The target is a STAS domain-containing protein from Wolinella succinogenes: MFVFIPSKTKGKKVMEIELTRRGSDVLAEISGVIKGNVDSEKFKKAIDECGEITRLEIIIKESFSITSTIIGYLNKKSAIKKVRVLLSIRDKRLYDLLDELNLLESFNVTLIQ

The starting design is a 66-residue minibinder: DDAIERYAAELYREGESDLFYFAAQVMSRPGRRKIRRLEELIRAVERGELTPEEAADAFLEFLASR

Folding the sequences together gives this model.
Amino acid sequence: MFVFIPSKTKGKKVMEIELTRRGSDVLAEISGVIKGNVDSEKFKKAIDECGEITRLEIIIKESFSITSTIIGYLNKKSAIKKVRVLLSIRDKRLYDLLDELNLLESFNVTLIQ
Amino acid sequence: DDAIERYAAELYREGESDLFYFAAQVMSRPGRRKIRRLEELIRAVERGELTPEEAADAFLEFLASR
Repeated sequence: MFVFIPSKTKGKKVMEIELTRRGSDVLAEISGVIKGNVDSEKFKKAIDECGEITRLEIIIKESFSITSTIIGYLNKKSAIKKVRVLLSIRDKRLYDLLDELNLLESFNVTLIQ
Repeated sequence: DDAIERYAAELYREGESDLFYFAAQVMSRPGRRKIRRLEELIRAVERGELTPEEAADAFLEFLASR
């Protein structure tokens, strides 16, 4: 009798982005895990293709991590482009990381259930 | 601190503006442990052991591991 041993039981989902646009207000719903350069470029391209944005709401549904490039991109949008960034996060570890970076106020971060 | 500031300015001049704004955020609330770690990572970039993005992401991992 062969014993089945699962190879990787803790899988990371590929990051996907669903955009909803109303004029210059953009909602980005992110599923999966934000892990590396490919994810950062996918995110930036999706947001850049929306054109003018005055309000950018981002919901990170499950990722426990984020890239430095995405943080810097959002910080540039908020500080220089005057885009109002709102960030909703389900994973407490990611919320605490953003708190450590002093970004909770800048990104209007909310921990959601 | 001075090494980190020079590195950030170089990132901006080279068109790495996203990483420049990340570095600026880290510098807004410096701590001795954070500064020491970031300097180690910058030296690794200077030695060709890491890219700037890899160094910045390693710094995020350091913060998350507390």

The site is mostly helical. Target I71, L97 and L101 offer a hydrophobic surface, alongside polar S68, T69 and N75, positive K44 and K76, and negative E100. The binder meets it mainly with helices 2 and 4. All structures and outcomes here are computed from a structural model, so they are plausible but untested.

## Variant 1

The swaps are L19->R, Y21->Q and R66->M. Binder L19 rests on target S68, Y21 lies across target G72, K76 and I80, and R66 pairs with target E100. Predicted affinity is far lower than for the starting design, which remains the running best. The variant cannot be placed reliably, but making two packing residues of helix 2 more polar may cost buried surface.

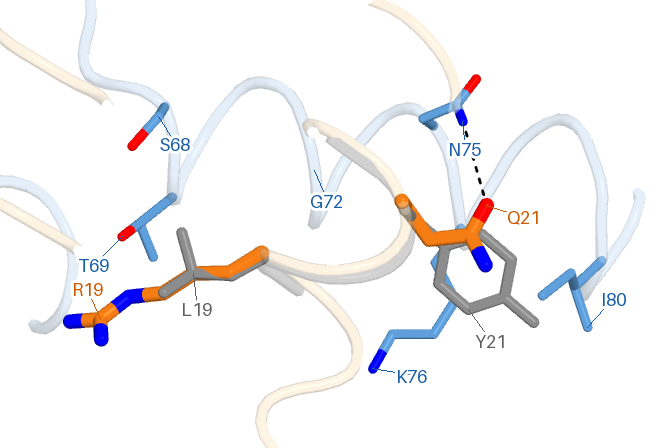
Swaps Y21->Q and L19->R, with old side chains gray, new ones orange, and target residues including S68, G72, K76 and I80 blue. Here and below, any dashes link polar atoms that lie close in one sampled model; only those that persist from model to model count as bonds in the text.

## Variant 2

K34->R, D57->M and A64->V come together. Binder K34 forms a salt bridge with target E100, D57 hydrogen-bonds to the side chain and backbone of target S68, and A64 grazes target L97. The result is much lower predicted affinity, with no dependable binding geometry. Methionine cannot reproduce aspartate's hydrogen bonds, which is one possible cause.

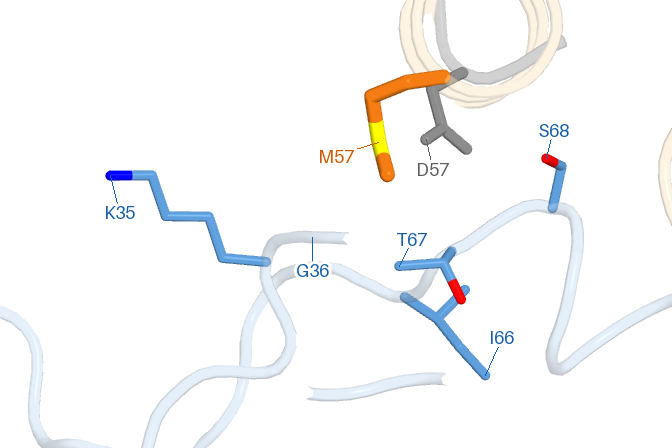
D57->M near target I66, T67 and S68, with the variant laid onto the earlier design's pose.

## Variant 3

This variant carries S17->E, Y21->F and A64->Q. Binder S17 hydrogen-bonds to target K76, Y21 covers target G72, K76 and I80, and A64 just reaches target L97. Predicted affinity is far higher, and this becomes the running best.

Binder E17 now forms a salt bridge with target K76, which loses its bridge to binder D18. F21 keeps the tyrosine's contacts without the hydroxyl. Binder Q64 packs against target L97 and hydrogen-bonds to the backbone of target F64. The new charge pair and longer reach both plausibly help, though their shares cannot be separated.

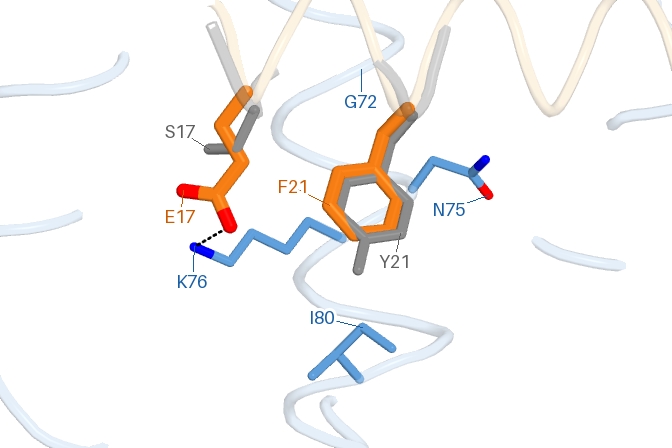
Y21->F and S17->E beside target G72, N75, K76 and I80.

## Variant 4

Next are Q25->L, K34->Y and L60->V. Binder Q25 hydrogen-bonds to target N75 and the backbone of target L101 and N102, K34 pairs with target E100, and L60 sits against target T67, S68, I71 and L97. Predicted affinity is much lower, and the binder's placement is uncertain. Lost polar bonds and a shorter hydrophobic side chain could all contribute.

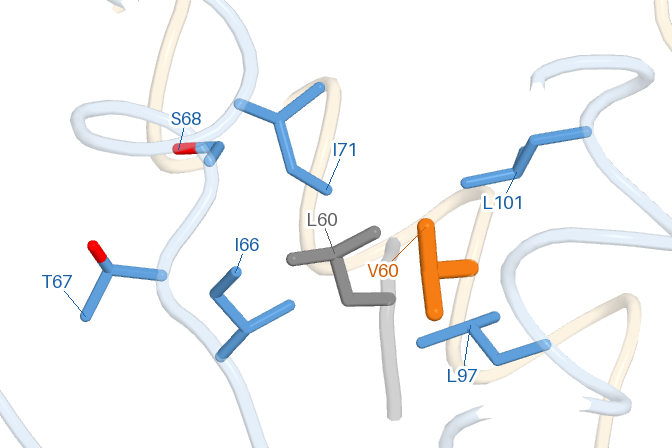
L60->V among target T67, S68, I71 and L97.

## Variant 5

The swaps are D1->S, E16->M and A56->L. Binder D1 and E16 lie in loops without lasting target contact, while A56 brushes target S68. Predicted affinity is essentially unchanged, so the running best stays. L56 still only brushes target S68. Binder L19 and F22 gain packing while R29 loses a hydrogen bond to target N102, changes that may offset each other.

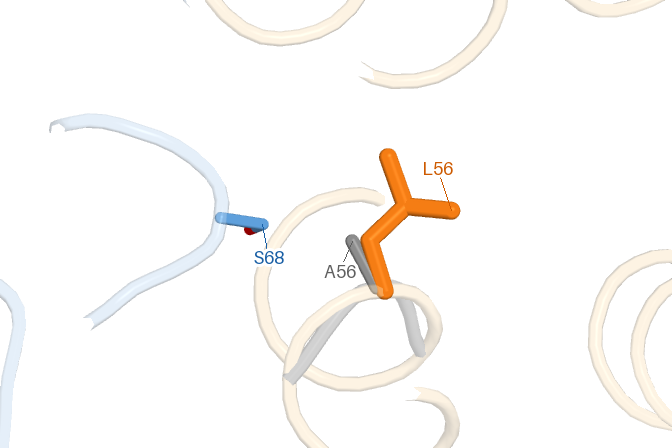
A56->L next to target S68.

## Variant 6

D18->Q and L19->G join D57->L. Binder D18 pairs with target K44 and rests on target T69 and Y73, L19 lightly touches target S68 and T69, and D57 bonds to target S68. The variant has far lower predicted affinity and no reliable pose. Removing both carboxylates probably costs polar contacts, and glycine may destabilize helix 2.

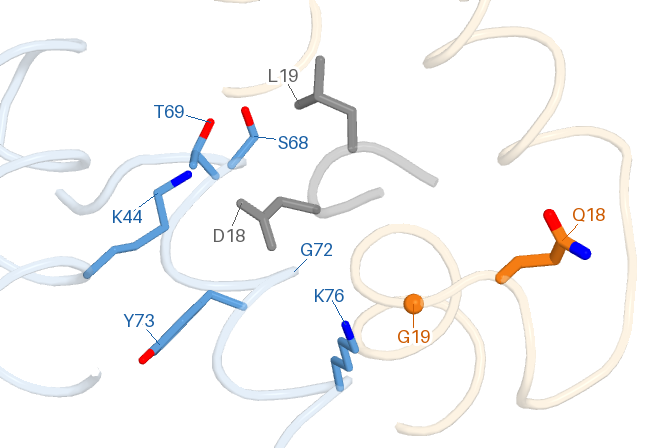
D18->Q and L19->G near target K44, T69 and Y73, overlaid on the earlier design's pose.

## Variant 7

The only swap is L63->I, in helix 4, where the leucine touches target L97, E100 and L101. Predicted affinity is lower. Binder I63 keeps target L97 and E100 but misses L101, and binder R29 loses its hydrogen bond to target N102. Isoleucine is the same size but branches nearer the backbone, so shape likely matters here.

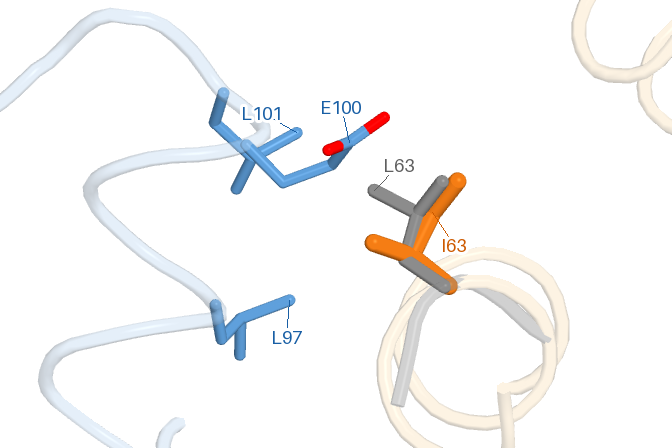
L63->I with target L97, E100 and L101.

## Variant 8

This variant combines D18->S, V26->I and D57->Y. Binder D18 bridges to target K44, V26 grazes target L101, and D57 hydrogen-bonds to target S68. Predicted affinity falls far below the running best's, and the new contacts are uncertain. Serine cannot keep the salt bridge, and tyrosine may be too bulky for aspartate's place.

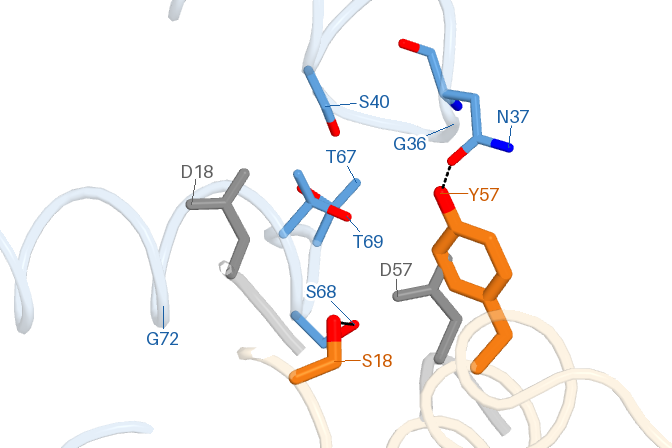
D57->Y and D18->S near target N37, S40, S68 and T69.

## Variant 9

A3->M alters a helix 1 residue that makes no stable contact with the target. Predicted affinity is higher, and the swap joins the running best. M3 makes no stable contact either, so the interface does not explain the gain.

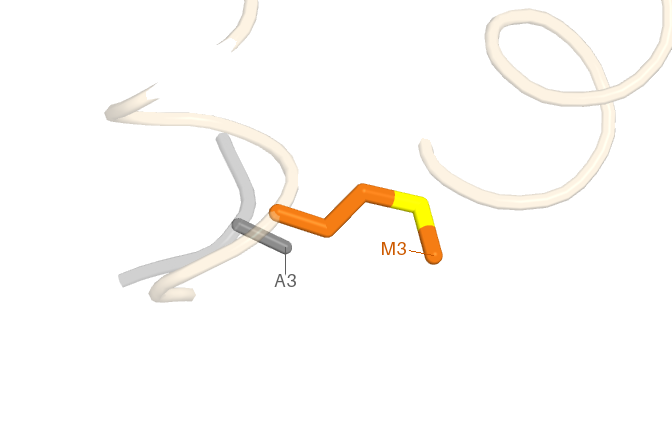
A3->M, with no target residue close enough to draw.

## Variant 10

Here the swaps are Q25->H, K34->Q and L63->I. Binder Q25 bonds to target N75, L101 and N102, K34 pairs with target E100, and L63 touches target L97, E100 and L101. Much lower predicted affinity follows.

H25 keeps the bond to target L101 but loses those to N75 and N102. Binder Q34 scarcely reaches target E100, and I63 again misses target L101. Since L63->I alone costs less, the polar losses probably add to the damage.

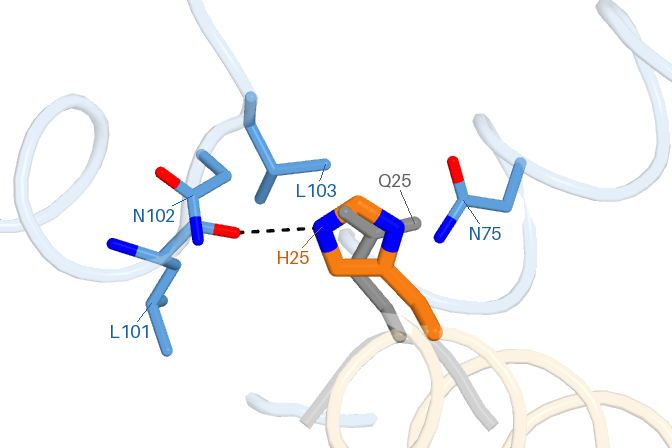
Q25->H beside target N75, L101, N102 and L103.

## Variant 11

E17->S, F21->Y and Q64->A restore the starting residues. Binder E17 pairs with target K76, F21 covers target G72, K76 and I80, and Q64 reaches target F64 and L97. Predicted affinity is far lower. The salt bridge becomes a hydrogen bond and alanine loses the bond to target F64, while the ring's contacts persist. This mirrors variant 3, again without isolating any swap.

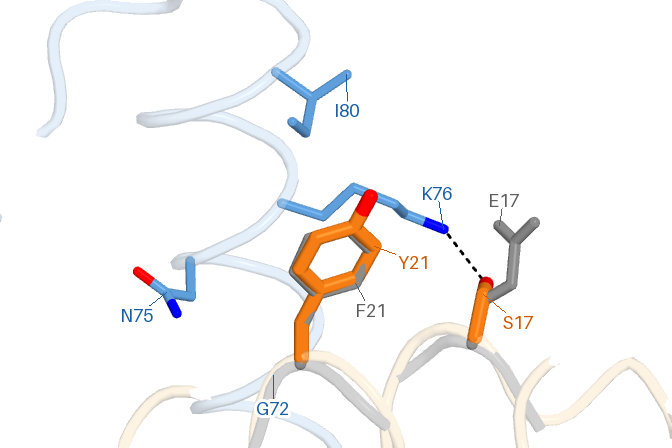
F21->Y and E17->S with target G72, N75, K76 and I80.

## Variant 12

The swaps are F22->Y, R29->K and E53->D. Binder F22 lies against target S68 and I71, R29 contacts target D99 and N102, and E53 touches target N37 and hydrogen-bonds to target T69. Predicted affinity is much lower, with no trustworthy placement. A buried hydroxyl or the reduced reach of lysine and aspartate might be responsible.

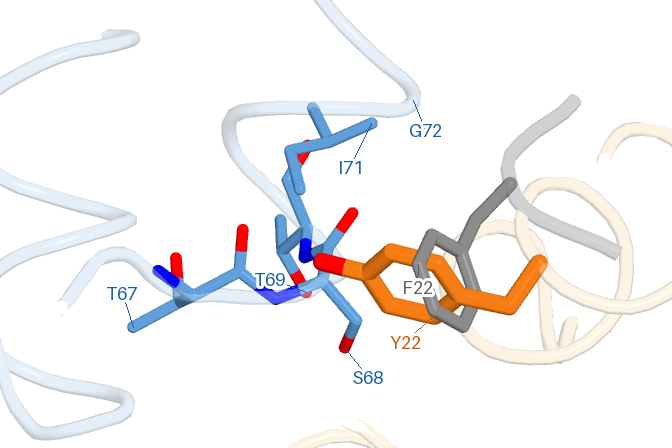
F22->Y near target S68, I71 and G72, superimposed on the earlier design's pose.

## Variant 13

F22->M and R29->N accompany L60->I. Binder F22 and L60 both press against target S68 and I71, while R29 bonds to the backbone of target D99. The combination gives far lower predicted affinity and leaves the pose in doubt. Methionine and isoleucine remain hydrophobic but may fit this surface poorly, and the shortened loop residue could matter too.

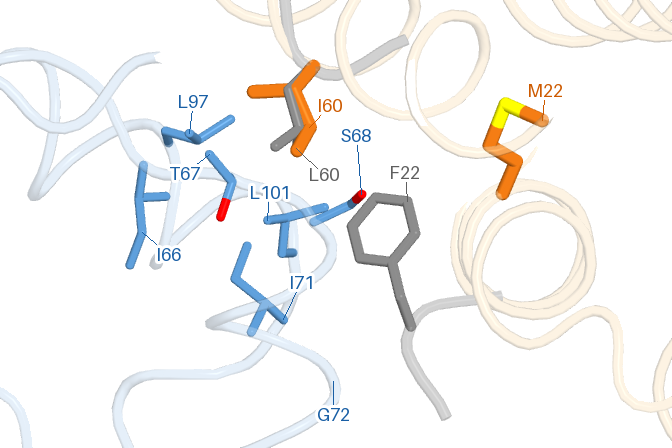
L60->I and F22->M among target S68, I71, L97 and L101.

## Variant 14

This variant carries Y7->F, Q25->H and I35->V. Of the old residues, only binder Q25 steadily engages the target, at N75 and L101 through L103. Predicted affinity is far lower. F7 and V35 stay off the interface, while H25 again lacks bonds to target N75 and N102. Histidine is the likeliest cause, though effects on the binder's fold remain possible.

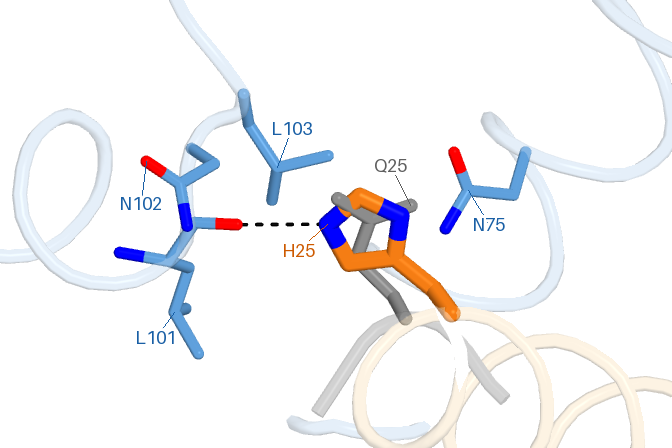
Q25->H with target N75 and L101 through L103.

## Variant 15

Next come F22->K, A56->L and Q64->I. Binder F22 rests on target S68 and I71, A56 brushes target S68, and Q64 bonds to the backbone of target F64. Predicted affinity comes out much lower, and no reliable complex emerges. A56->L is tolerated in variant 5, so suspicion falls on putting a charge beside target I71 and removing glutamine's amide.

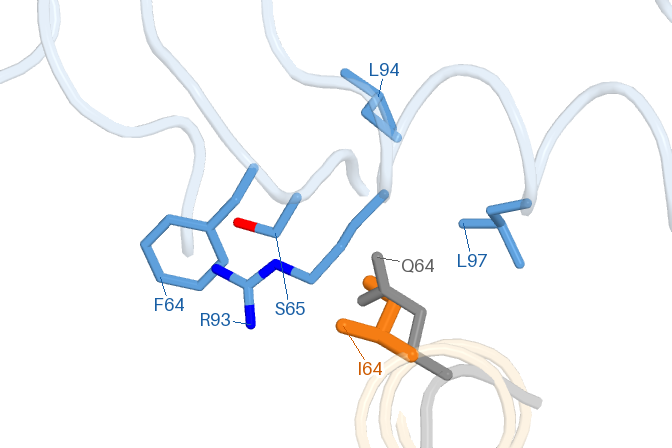
Binder Q64->I near target F64, S65 and L97.

## Variant 16

The swaps are Q25->V, D57->N and L60->Y. Binder Q25 bonds to target N75, L101 and N102, D57 bonds to target S68, and L60 packs against target residues including I71 and L97. The variant's predicted affinity is far lower and its contacts are unresolved. Valine's side chain cannot hydrogen-bond, asparagine lacks aspartate's charge, and tyrosine may crowd leucine's space.

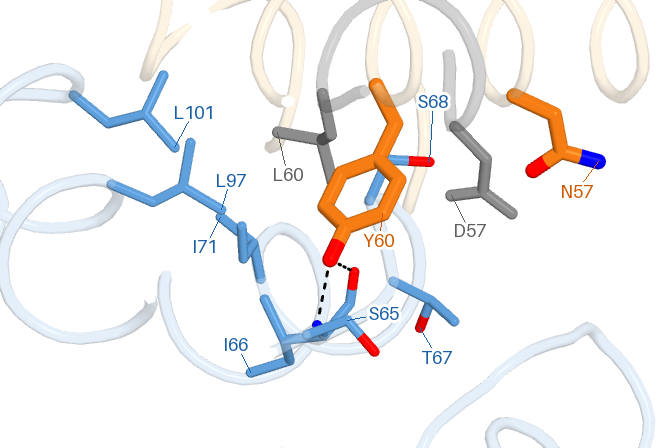
L60->Y and D57->N beside target T67, S68, I71 and L97.

## Variant 17

D18->E, Q25->Y and Q64->L come together. Binder D18 pairs with target K44, Q25 bonds to target N75, L101 and N102, and Q64 bonds to target F64. Predicted affinity is much lower.

E18 touches target S68 and loses the salt bridge, Y25 engages target E100 and L101, and L64 packs against target S65 and L97 without a hydrogen bond. Binder F21 leaves target G72 and K76 and meets L101, suggesting that helix 2 shifts.

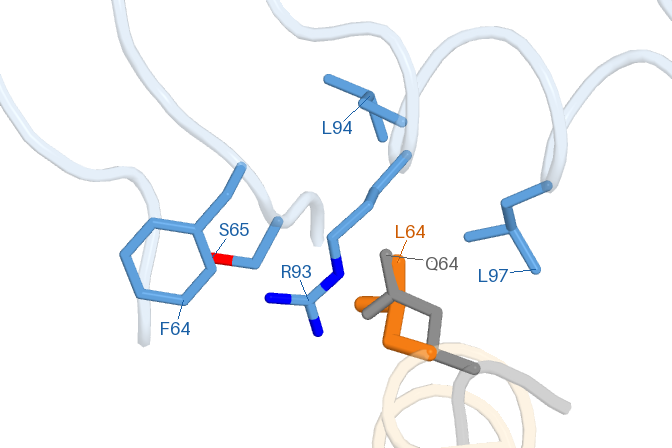
Binder Q64->L near target F64, S65 and L97.

## Variant 18

This variant combines F20->Y and A24->M in helix 2 with G31->S in the following loop. None of the old residues steadily touches the target. Predicted affinity is higher, and all three enter the running best. The new residues also lack stable target contacts, and binder F21 loses its backbone hydrogen bond to target N75, so the contacts leave this gain unexplained.

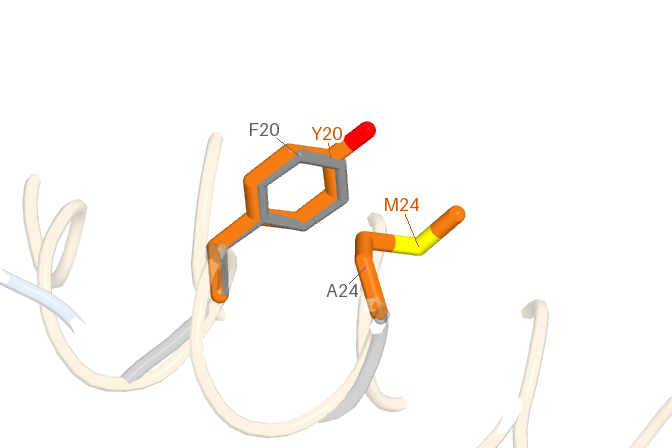
F20->Y and A24->M, with no target residue near enough to show.

## Variant 19

The swaps are F21->L, S28->G and L63->Y. Binder F21 covers target G72, K76 and I80, S28 grazes target N102, and L63 touches target L97, E100 and L101. Predicted affinity is far lower. L21 and Y63 keep the same partners, while G28 loses touch. Binder D18 gains a salt bridge to target K76, and K34 loses its bond to the backbone of target E100. These changes explain little, though poorer fit or a more flexible helix 2 is possible.

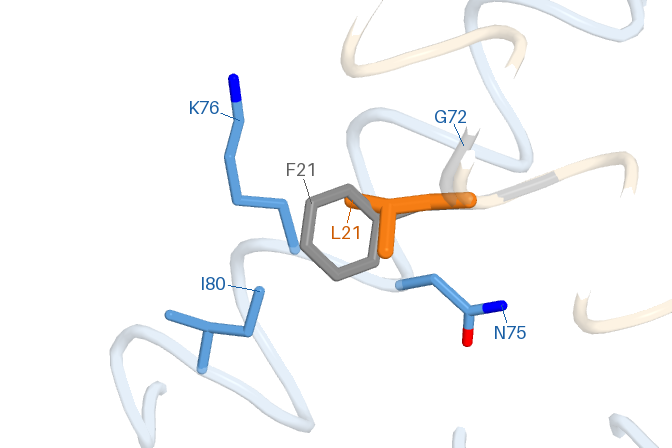
F21->L beside target G72, N75, K76 and I80.

## What this target wants

The overall best is variant 18, with far higher predicted affinity than the start. It carries A3->M, S17->E, F20->Y, Y21->F, A24->M, G31->S and A64->Q.

Its sequence is: DDMIERYAAELYREGEEDLYFFAMQVMSRPSRRKIRRLEELIRAVERGELTPEEAADAFLEFLQSR

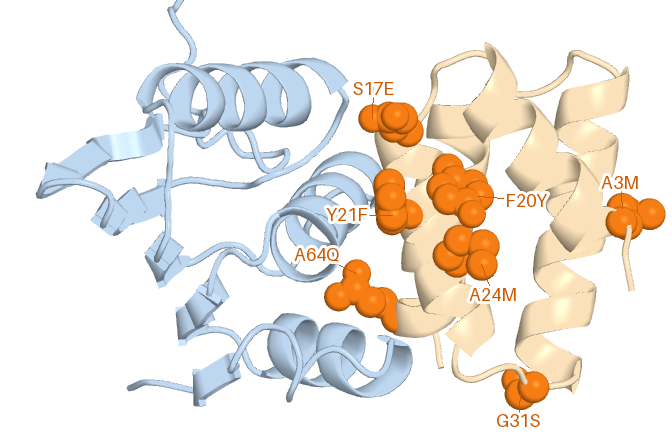
The whole final complex, with the target pale blue, the binder pale orange, and side chains that differ from the start as orange spheres.

The predictions favor a closely fitted hydrophobic center: binder F22 and L60 against target S68 and I71, L63 against target L97 and L101, and an aromatic ring at binder position 21 over target G72, K76 and I80. Of these, only leucine at 63 is supported by an isolated swap.

Around that center, they favor acidic side chains at binder 17 and 18 for target K76 and K44, and at binder 53 and 57 for target T69 and S68. Glutamines at binder 25 and 64 reach the target's backbone. Binder R29 rests on target N102, and basic R33 and K34 meet target E100, with R33 supplying the final design's salt bridge.

The predictions argue against removing these polar groups or reshaping the packing residues, even conservatively, although most of that evidence comes from combined swaps. Positions off the interface, such as binder 3, 20, 24 and 31, appear more open to change.